User: Which surface does this nanobody cover on its target, a pyridoxamine 5'-phosphate oxidase family protein from Flexivirga?

Target: MSDLSEATAKALAKSKVAWLVLPDEQTVPVWYAAATDAALIVGGPGEQSVPELPPAIRVILRDKDTRAAVGPVDAWPVRLQPGTEPWEDAATALLAARQNNPPGGLREHWAAECTLWSIDLTGPHETDDEAQTVSS

Starting binder: QVQLVESGGGLVQAGGSLRLSCAASGSSSDLDAMGWYRQAPGKQRELVAAILSPDLTLYADSVKGRFTLSRDNAKNTVYLQMNSLKPEDTAVYYCNVGFNPGYWGQGTQVTVSS

Folding the sequences together gives this model.
Amino acid sequence: MSDLSEATAKALAKSKVAWLVLPDEQTVPVWYAAATDAALIVGGPGEQSVPELPPAIRVILRDKDTRAAVGPVDAWPVRLQPGTEPWEDAATALLAARQNNPPGGLREHWAAECTLWSIDLTGPHETDDEAQTVSS
Amino acid sequence: QVQLVESGGGLVQAGGSLRLSCAASGSSSDLDAMGWYRQAPGKQRELVAAILSPDLTLYADSVKGRFTLSRDNAKNTVYLQMNSLKPEDTAVYYCNVGFNPGYWGQGTQVTVSS
Repeated sequence: MSDLSEATAKALAKSKVAWLVLPDEQTVPVWYAAATDAALIVGGPGEQSVPELPPAIRVILRDKDTRAAVGPVDAWPVRLQPGTEPWEDAATALLAARQNNPPGGLREHWAAECTLWSIDLTGPHETDDEAQTVSS
Repeated sequence: QVQLVESGGGLVQAGGSLRLSCAASGSSSDLDAMGWYRQAPGKQRELVAAILSPDLTLYADSVKGRFTLSRDNAKNTVYLQMNSLKPEDTAVYYCNVGFNPGYWGQGTQVTVSS
């Protein structure tokens, strides 16, 4: 069940930037590719500097029309595994949103040396963070 | 596409000041979040200061209290006032729009001599 406010959903879909706010108050500016109720990011060598993300953070989004901050809102980062469908889908979206055309092999570089994250903005998905993941 | 024009770098003695300017033109969405990064020889590019919205500014710990970021939204320009400069601030400074690594200009060299 999605409980994103209208303002949050609009900001997520239309803005390309956000600030990640970690529990230790570290704030990380990022660009992202929008997905349904999530922001997809890549961090690592040659990309933006993103530290290891804890299971819960906050995110400040931006209303593209008014330029006002939207949030902070709760968010739940999921590290994506290279070679899985979620990782491949995120990589495709991120490649489309990445505005430079870097030297060939960017997807391979991301798989080998970077981390792709899905920053989920809907309320905690009990199945994503609970025993289902552990029992698998 | 966004075009970025950085200016204001130079050679300065330790303890001195410089003011960097970054003017951007082009599409509207990329102009709403701007900031400064720097890269010293042999090091990775690092964030120095950024603005996400009129009320949200971020500084790297190494520059807090010495650097001040400001923005003129009407001119789509971000300024970085750098005071109390130290030799370790020596780097090429880049402005960026949208925090996307593909929007880098040539940068502006800041060299702080002891």

Reply: It covers strands bearing target V17, W19, P29, W31 and I60, bordered by basic K16, R62, R67 and R98. All structures and binding outcomes here come from computed models, not measurements. Numbering is sequential along each chain, without an antibody scheme.

User: I only have budget for binder changes that improve binding. Does L56P qualify?

Reply: It doesn't; predicted binding goes down. In CDR2, leucine rests against target W19 and I60, while proline touches A69 instead, probably leaving that hydrophobic patch less covered.

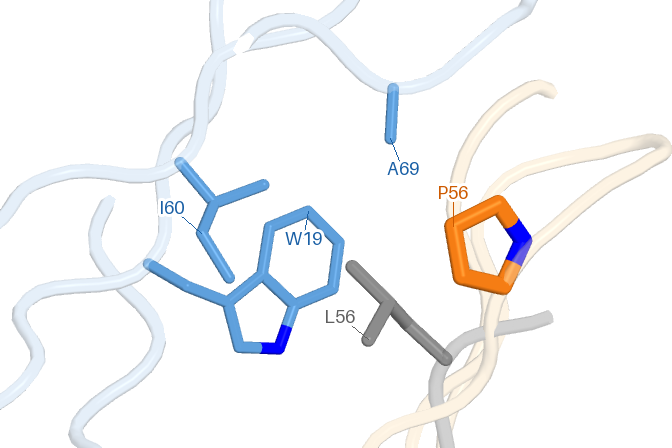
L56P near target W19, I60 and A69, with the old side chain gray, the new one orange and target residues blue. The close-ups each come from a single predicted structure, whose polar contacts are dashed; the text counts only contacts that most of the models share.

User: Does F99L gain or lose affinity?

Reply: It loses predicted affinity. This CDR3 phenylalanine lies against target V17, P29 and V30. Leucine may fill that space less well in this design, though the mutant has no reliable pose to show it.

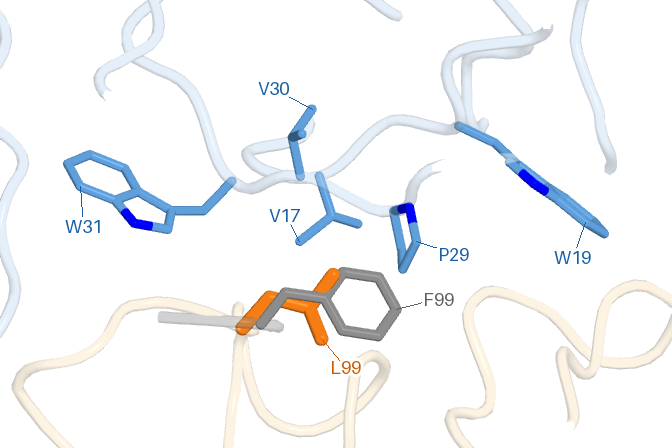
F99L near target V17, P29 and V30.

User: Does combining S29F, F99L and G102D outperform the start?

Reply: No, it is predicted to underperform. Binder S29 in CDR1 has no stable contact to lose, but F99 gives up its ring, and G102 in CDR3 originally makes a backbone hydrogen bond to target N100. The new contacts are uncertain.

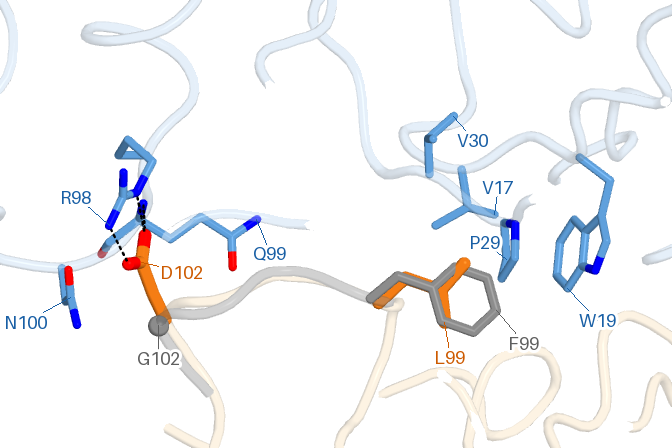
F99L and G102D near target V17, P29, R98 and N100.

User: How would you describe the impact of G102P?

Reply: Strongly negative, the models suggest. Proline restricts the backbone and lacks an amide hydrogen, which could disrupt the bond to target N100, but no dependable pose emerges.

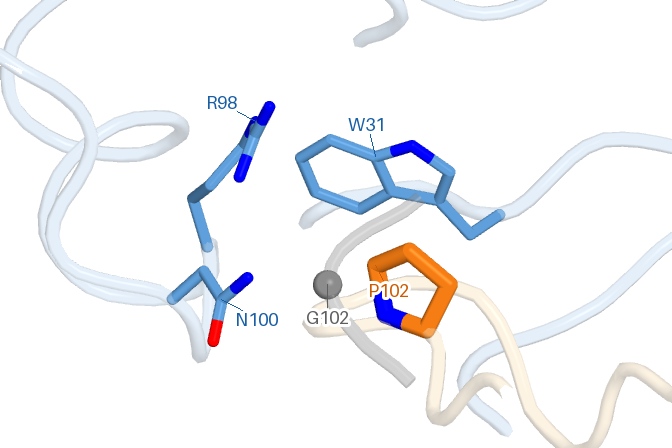
G102P laid onto the earlier pose, near target W31, R98 and N100.

User: Does S29D earn a place in my budget?

Reply: It doesn't; predicted binding is flat. Aspartate reaches target K64, whereas serine has no lasting partner, but this contact seems to add little.

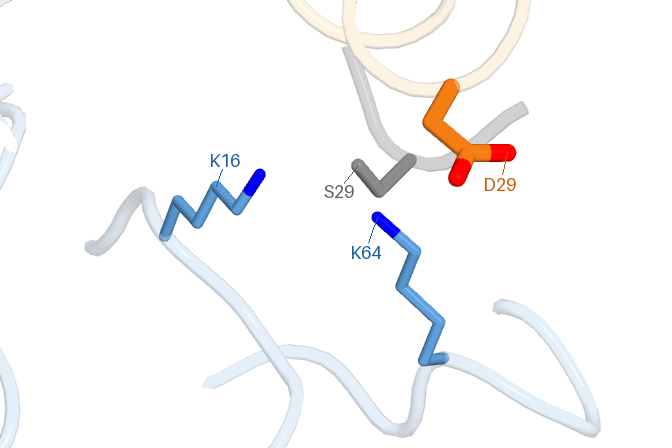
S29D near target K16 and K64.

User: Do L31F, A33V and F99M together gain or lose affinity?

Reply: They lose a great deal of predicted affinity. In CDR1, L31 has no regular partner, while A33 shares target V17 with binder F99. Reshaping that cluster may spoil the fit, but the mutant cannot be placed confidently.

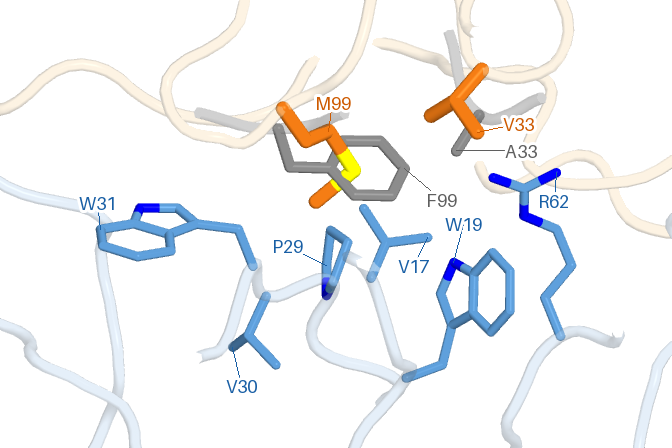
F99M and A33V near target V17, P29 and V30.

User: Does the G98L, N100D and P101Y mutant outperform the start?

Reply: No, it is predicted to fall far short. Originally, these CDR3 residues all lie by target W31, with G98 only grazing it and P101 also meeting target R98. Added bulk may crowd the loop, though its new placement is unresolved.

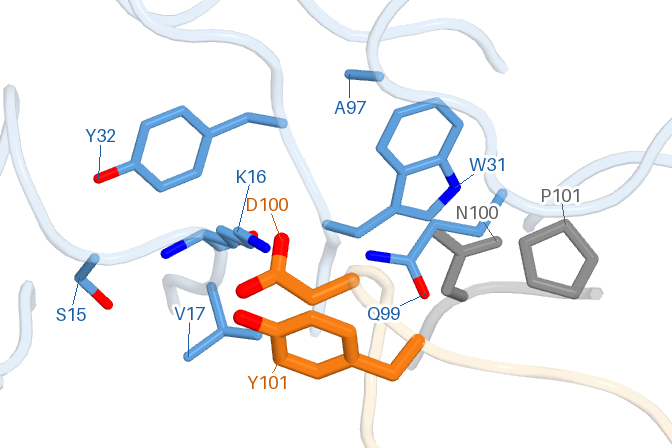
P101Y and N100D laid onto the earlier pose, near target K16, W31 and Q99.

User: What is the impact of N100S?

Reply: Most likely negative, by prediction. Binder N100 leans on target W31, and serine may be too short to do so. There is no trustworthy pose to confirm that.

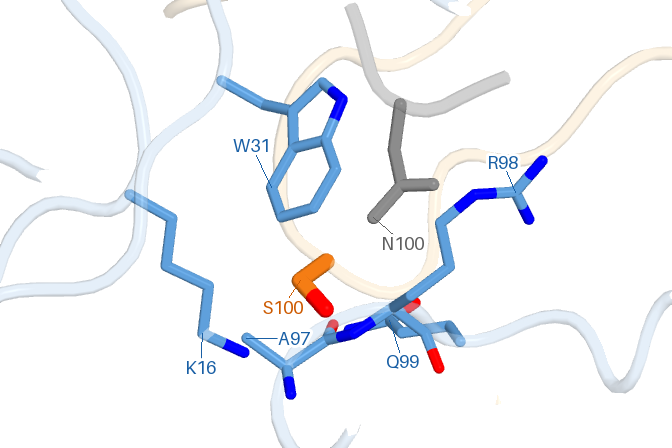
N100S laid onto the earlier pose, near target W31 and Q99.

User: Does N100M qualify for my budget?

Reply: It doesn't; computed binding is about level. Methionine keeps target W31 and adds R98 and Q99, while binder D32 loses packing against target R62.

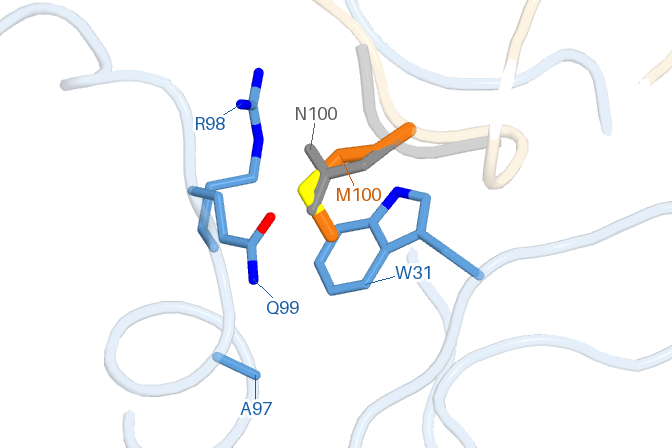
N100M near target W31, R98 and Q99.

User: Does F99W gain or lose affinity?

Reply: Predicted affinity drops sharply. Tryptophan may be too bulky for phenylalanine's place against target V17, P29 and V30, though the models cannot position this mutant reliably.

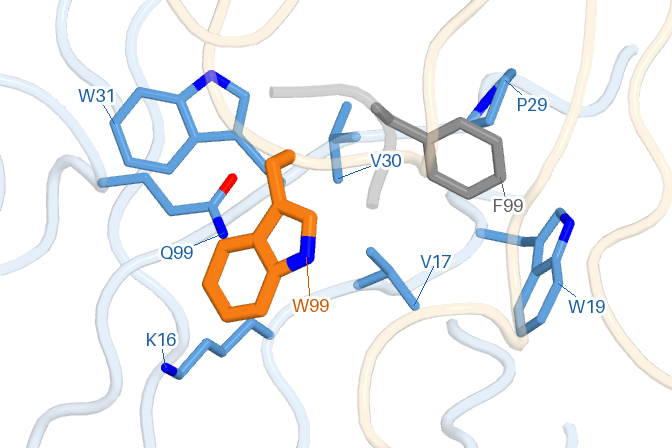
F99W near target V17, W19, P29 and V30.

User: Is it correct that D32Y, P54Q and P101E together outperform the start?

Reply: No, they are predicted to underperform by a wide margin. Tyrosine removes the CDR1 charge behind salt bridges to target R62 and R67. The prolines also go: P54 in CDR2 against target R67, and P101 against target W31 and R98. With the new pose uncertain, any of these losses could matter.

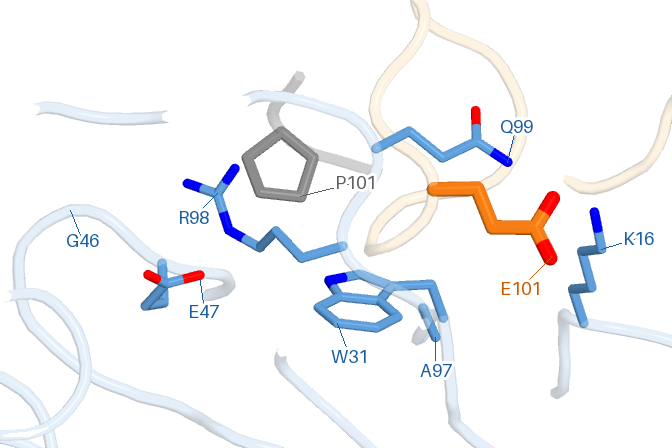
P101E laid onto the earlier pose, near target W31, E47 and R98.

User: How would you describe the combined impact of L52E, G98D and G102D?

Reply: Positive, according to the predictions, and all three carry forward. In CDR2, E52 gives up leucine's contacts with target V17, A18 and I60, but hydrogen-bonds to W19 and forms a salt bridge with R62. Binder D98 and D102 form salt bridges with target K16 and R98 respectively, which glycines cannot. Matching the basic border probably helps, though no single change can take the credit.

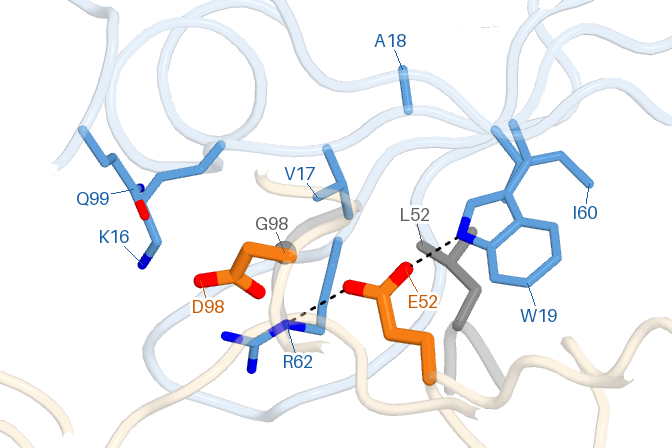
L52E and G98D near target K16, V17, W19 and R62.

User: Does adding L56M and N100R qualify for my budget?

Reply: It qualifies; predicted binding goes up, and both changes stay. Methionine preserves leucine's contacts with target W19 and I60. Binder N100 has no consistent partner in the preceding design, whereas arginine lies against target W31 and hydrogen-bonds to the backbone of A97. That longer reach may help, but the two contributions cannot be separated.

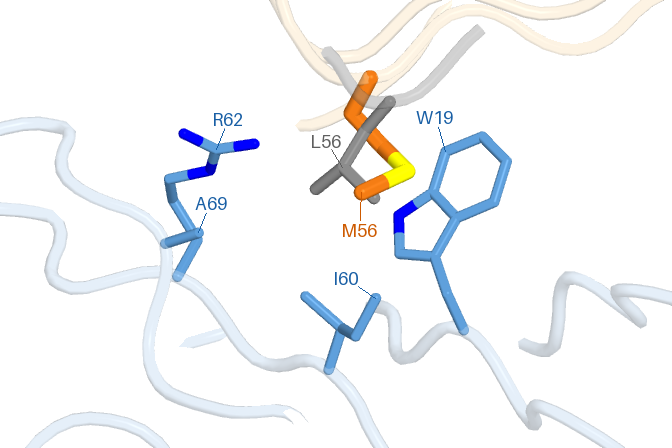
L56M near target W19 and I60.

User: Does L58F gain or lose affinity relative to the best design so far?

Reply: It gains predicted affinity and is kept. Both side chains at this CDR2 position touch target W19 and P29, so the aromatic ring probably fits the same partners more fully.

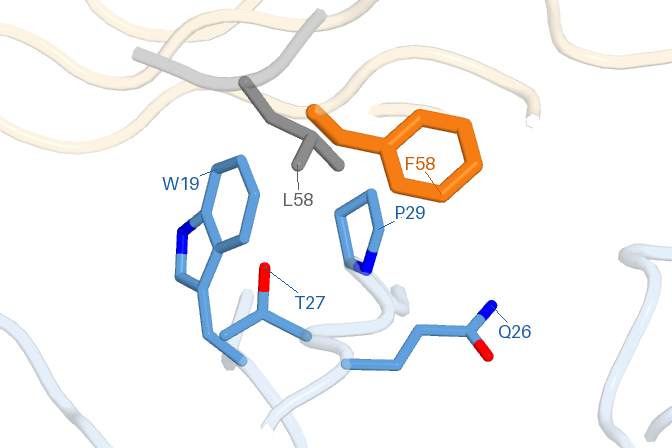
L58F near target W19 and P29.

User: Does the F99W, R100T and D102P mutant outperform that design?

Reply: No, it underperforms in the models. Binder W99 retains target V17 and P29 but loses the W19 contact that F99 now makes. Threonine hydrogen-bonds to target Q99 but gives up W31 and A97, and proline forfeits the salt bridge to target R98. Each loss may contribute.

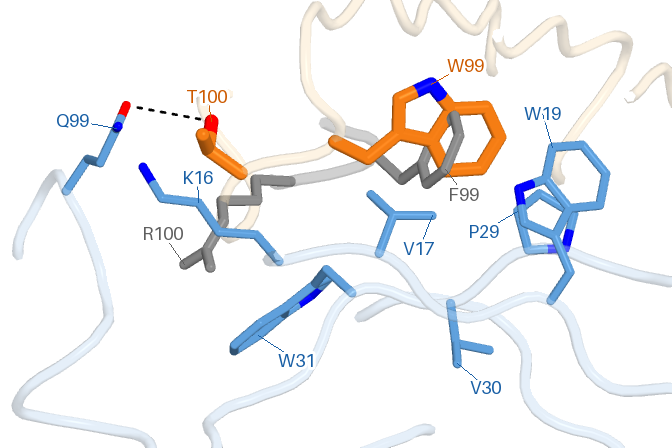
F99W and R100T near target V17, P29, W31 and Q99.

User: What is the impact of D55G?

Reply: The predicted impact is strongly negative. This CDR2 aspartate forms a salt bridge with target R62, while glycine makes no lasting contact. Binder D32 and S53 also let go of target R67, suggesting that the aspartate helps hold this edge in place.

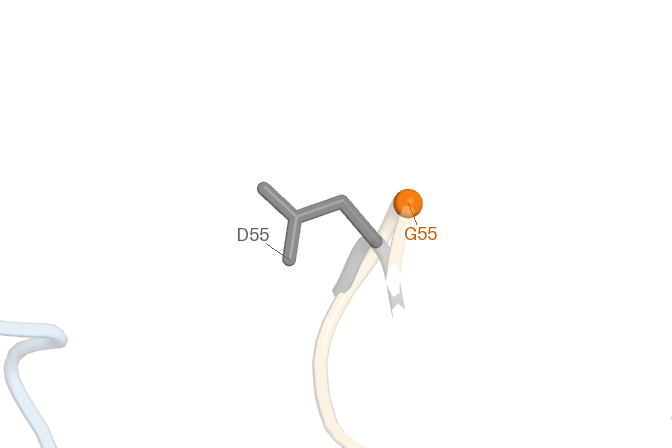
D55G, with the old binder laid onto the new pose and no target residue close enough to draw.

User: Do S29F and F99L qualify when added to the best design so far?

Reply: They don't; predicted binding is flat. Binder F29, like serine, finds no stable partner, and L99 keeps target V17 and P29 but loses W19. The remodelled interface may tolerate leucine better than the start does. Binder D55 also loses its salt bridge, so the contacts don't fully explain the tie.

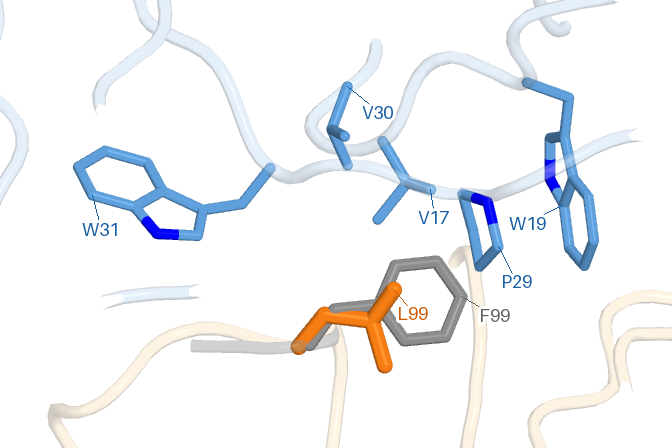
F99L near target V17, W19 and P29.

User: Do M56F, F58W and D98E together gain or lose affinity?

Reply: They lose heavily in predicted affinity. Binder F56 keeps target W19 and I60, W58 trades target P29 for a hydrogen bond to the T27 backbone, and E98 loses target K16. Binder D55's bridge to target R62 disappears, along with contacts to R67. The larger side chains may push the loops out of position.

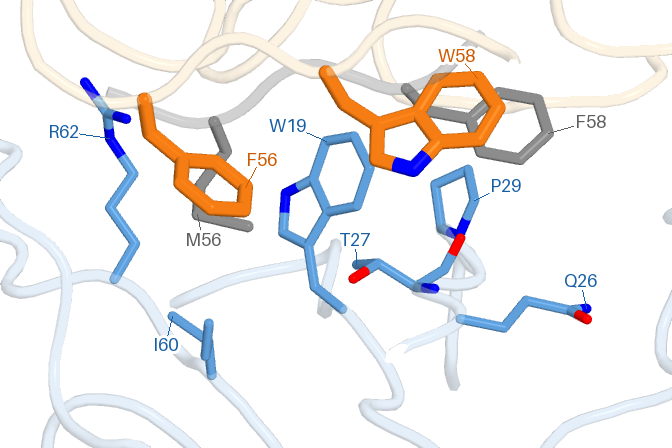
M56F and F58W near target W19, T27, P29 and I60.

User: Which design is best overall?

Reply: The one carrying L52E, L56M, L58F, G98D, N100R and G102D. It is predicted to bind far better than the start, with a confidently modelled interface.

Final binder: QVQLVESGGGLVQAGGSLRLSCAASGSSSDLDAMGWYRQAPGKQRELVAAIESPDMTFYADSVKGRFTLSRDNAKNTVYLQMNSLKPEDTAVYYCNVDFRPDYWGQGTQVTVSS

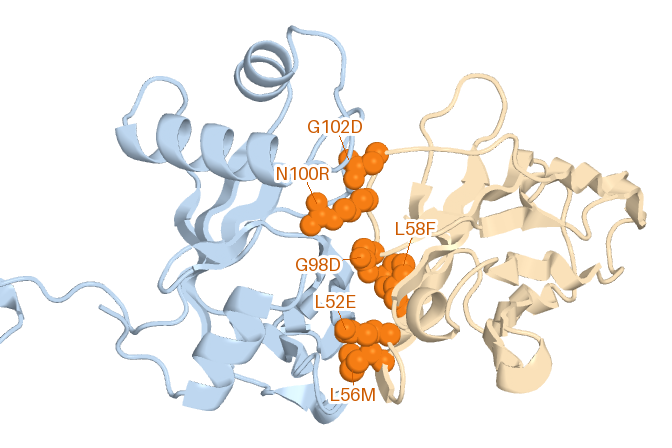
The final complex, with the target pale blue, the binder pale orange and side chains that differ from the start as orange spheres.

User: What does this target want from a binder?

Reply: The predictions favor a hydrophobic center with acidic edges. Binder M56, F58 and F99 cover target V17, W19, P29 and I60, with phenylalanine the best residue tried at 58. Binder E52 and D55 pair with target R62, D32 with target R67, and D102 with target R98, while D98 sits against target K16. Of these acids, only D55 is tested alone. Binder R100 and P101 cover target W31, with the long arginine also reaching the target backbone.

The predictions argue against proline at binder positions 56 and 102, tryptophan at 99, serine at 100, glycine at 55, and enlarging 56, 58 and 98 together.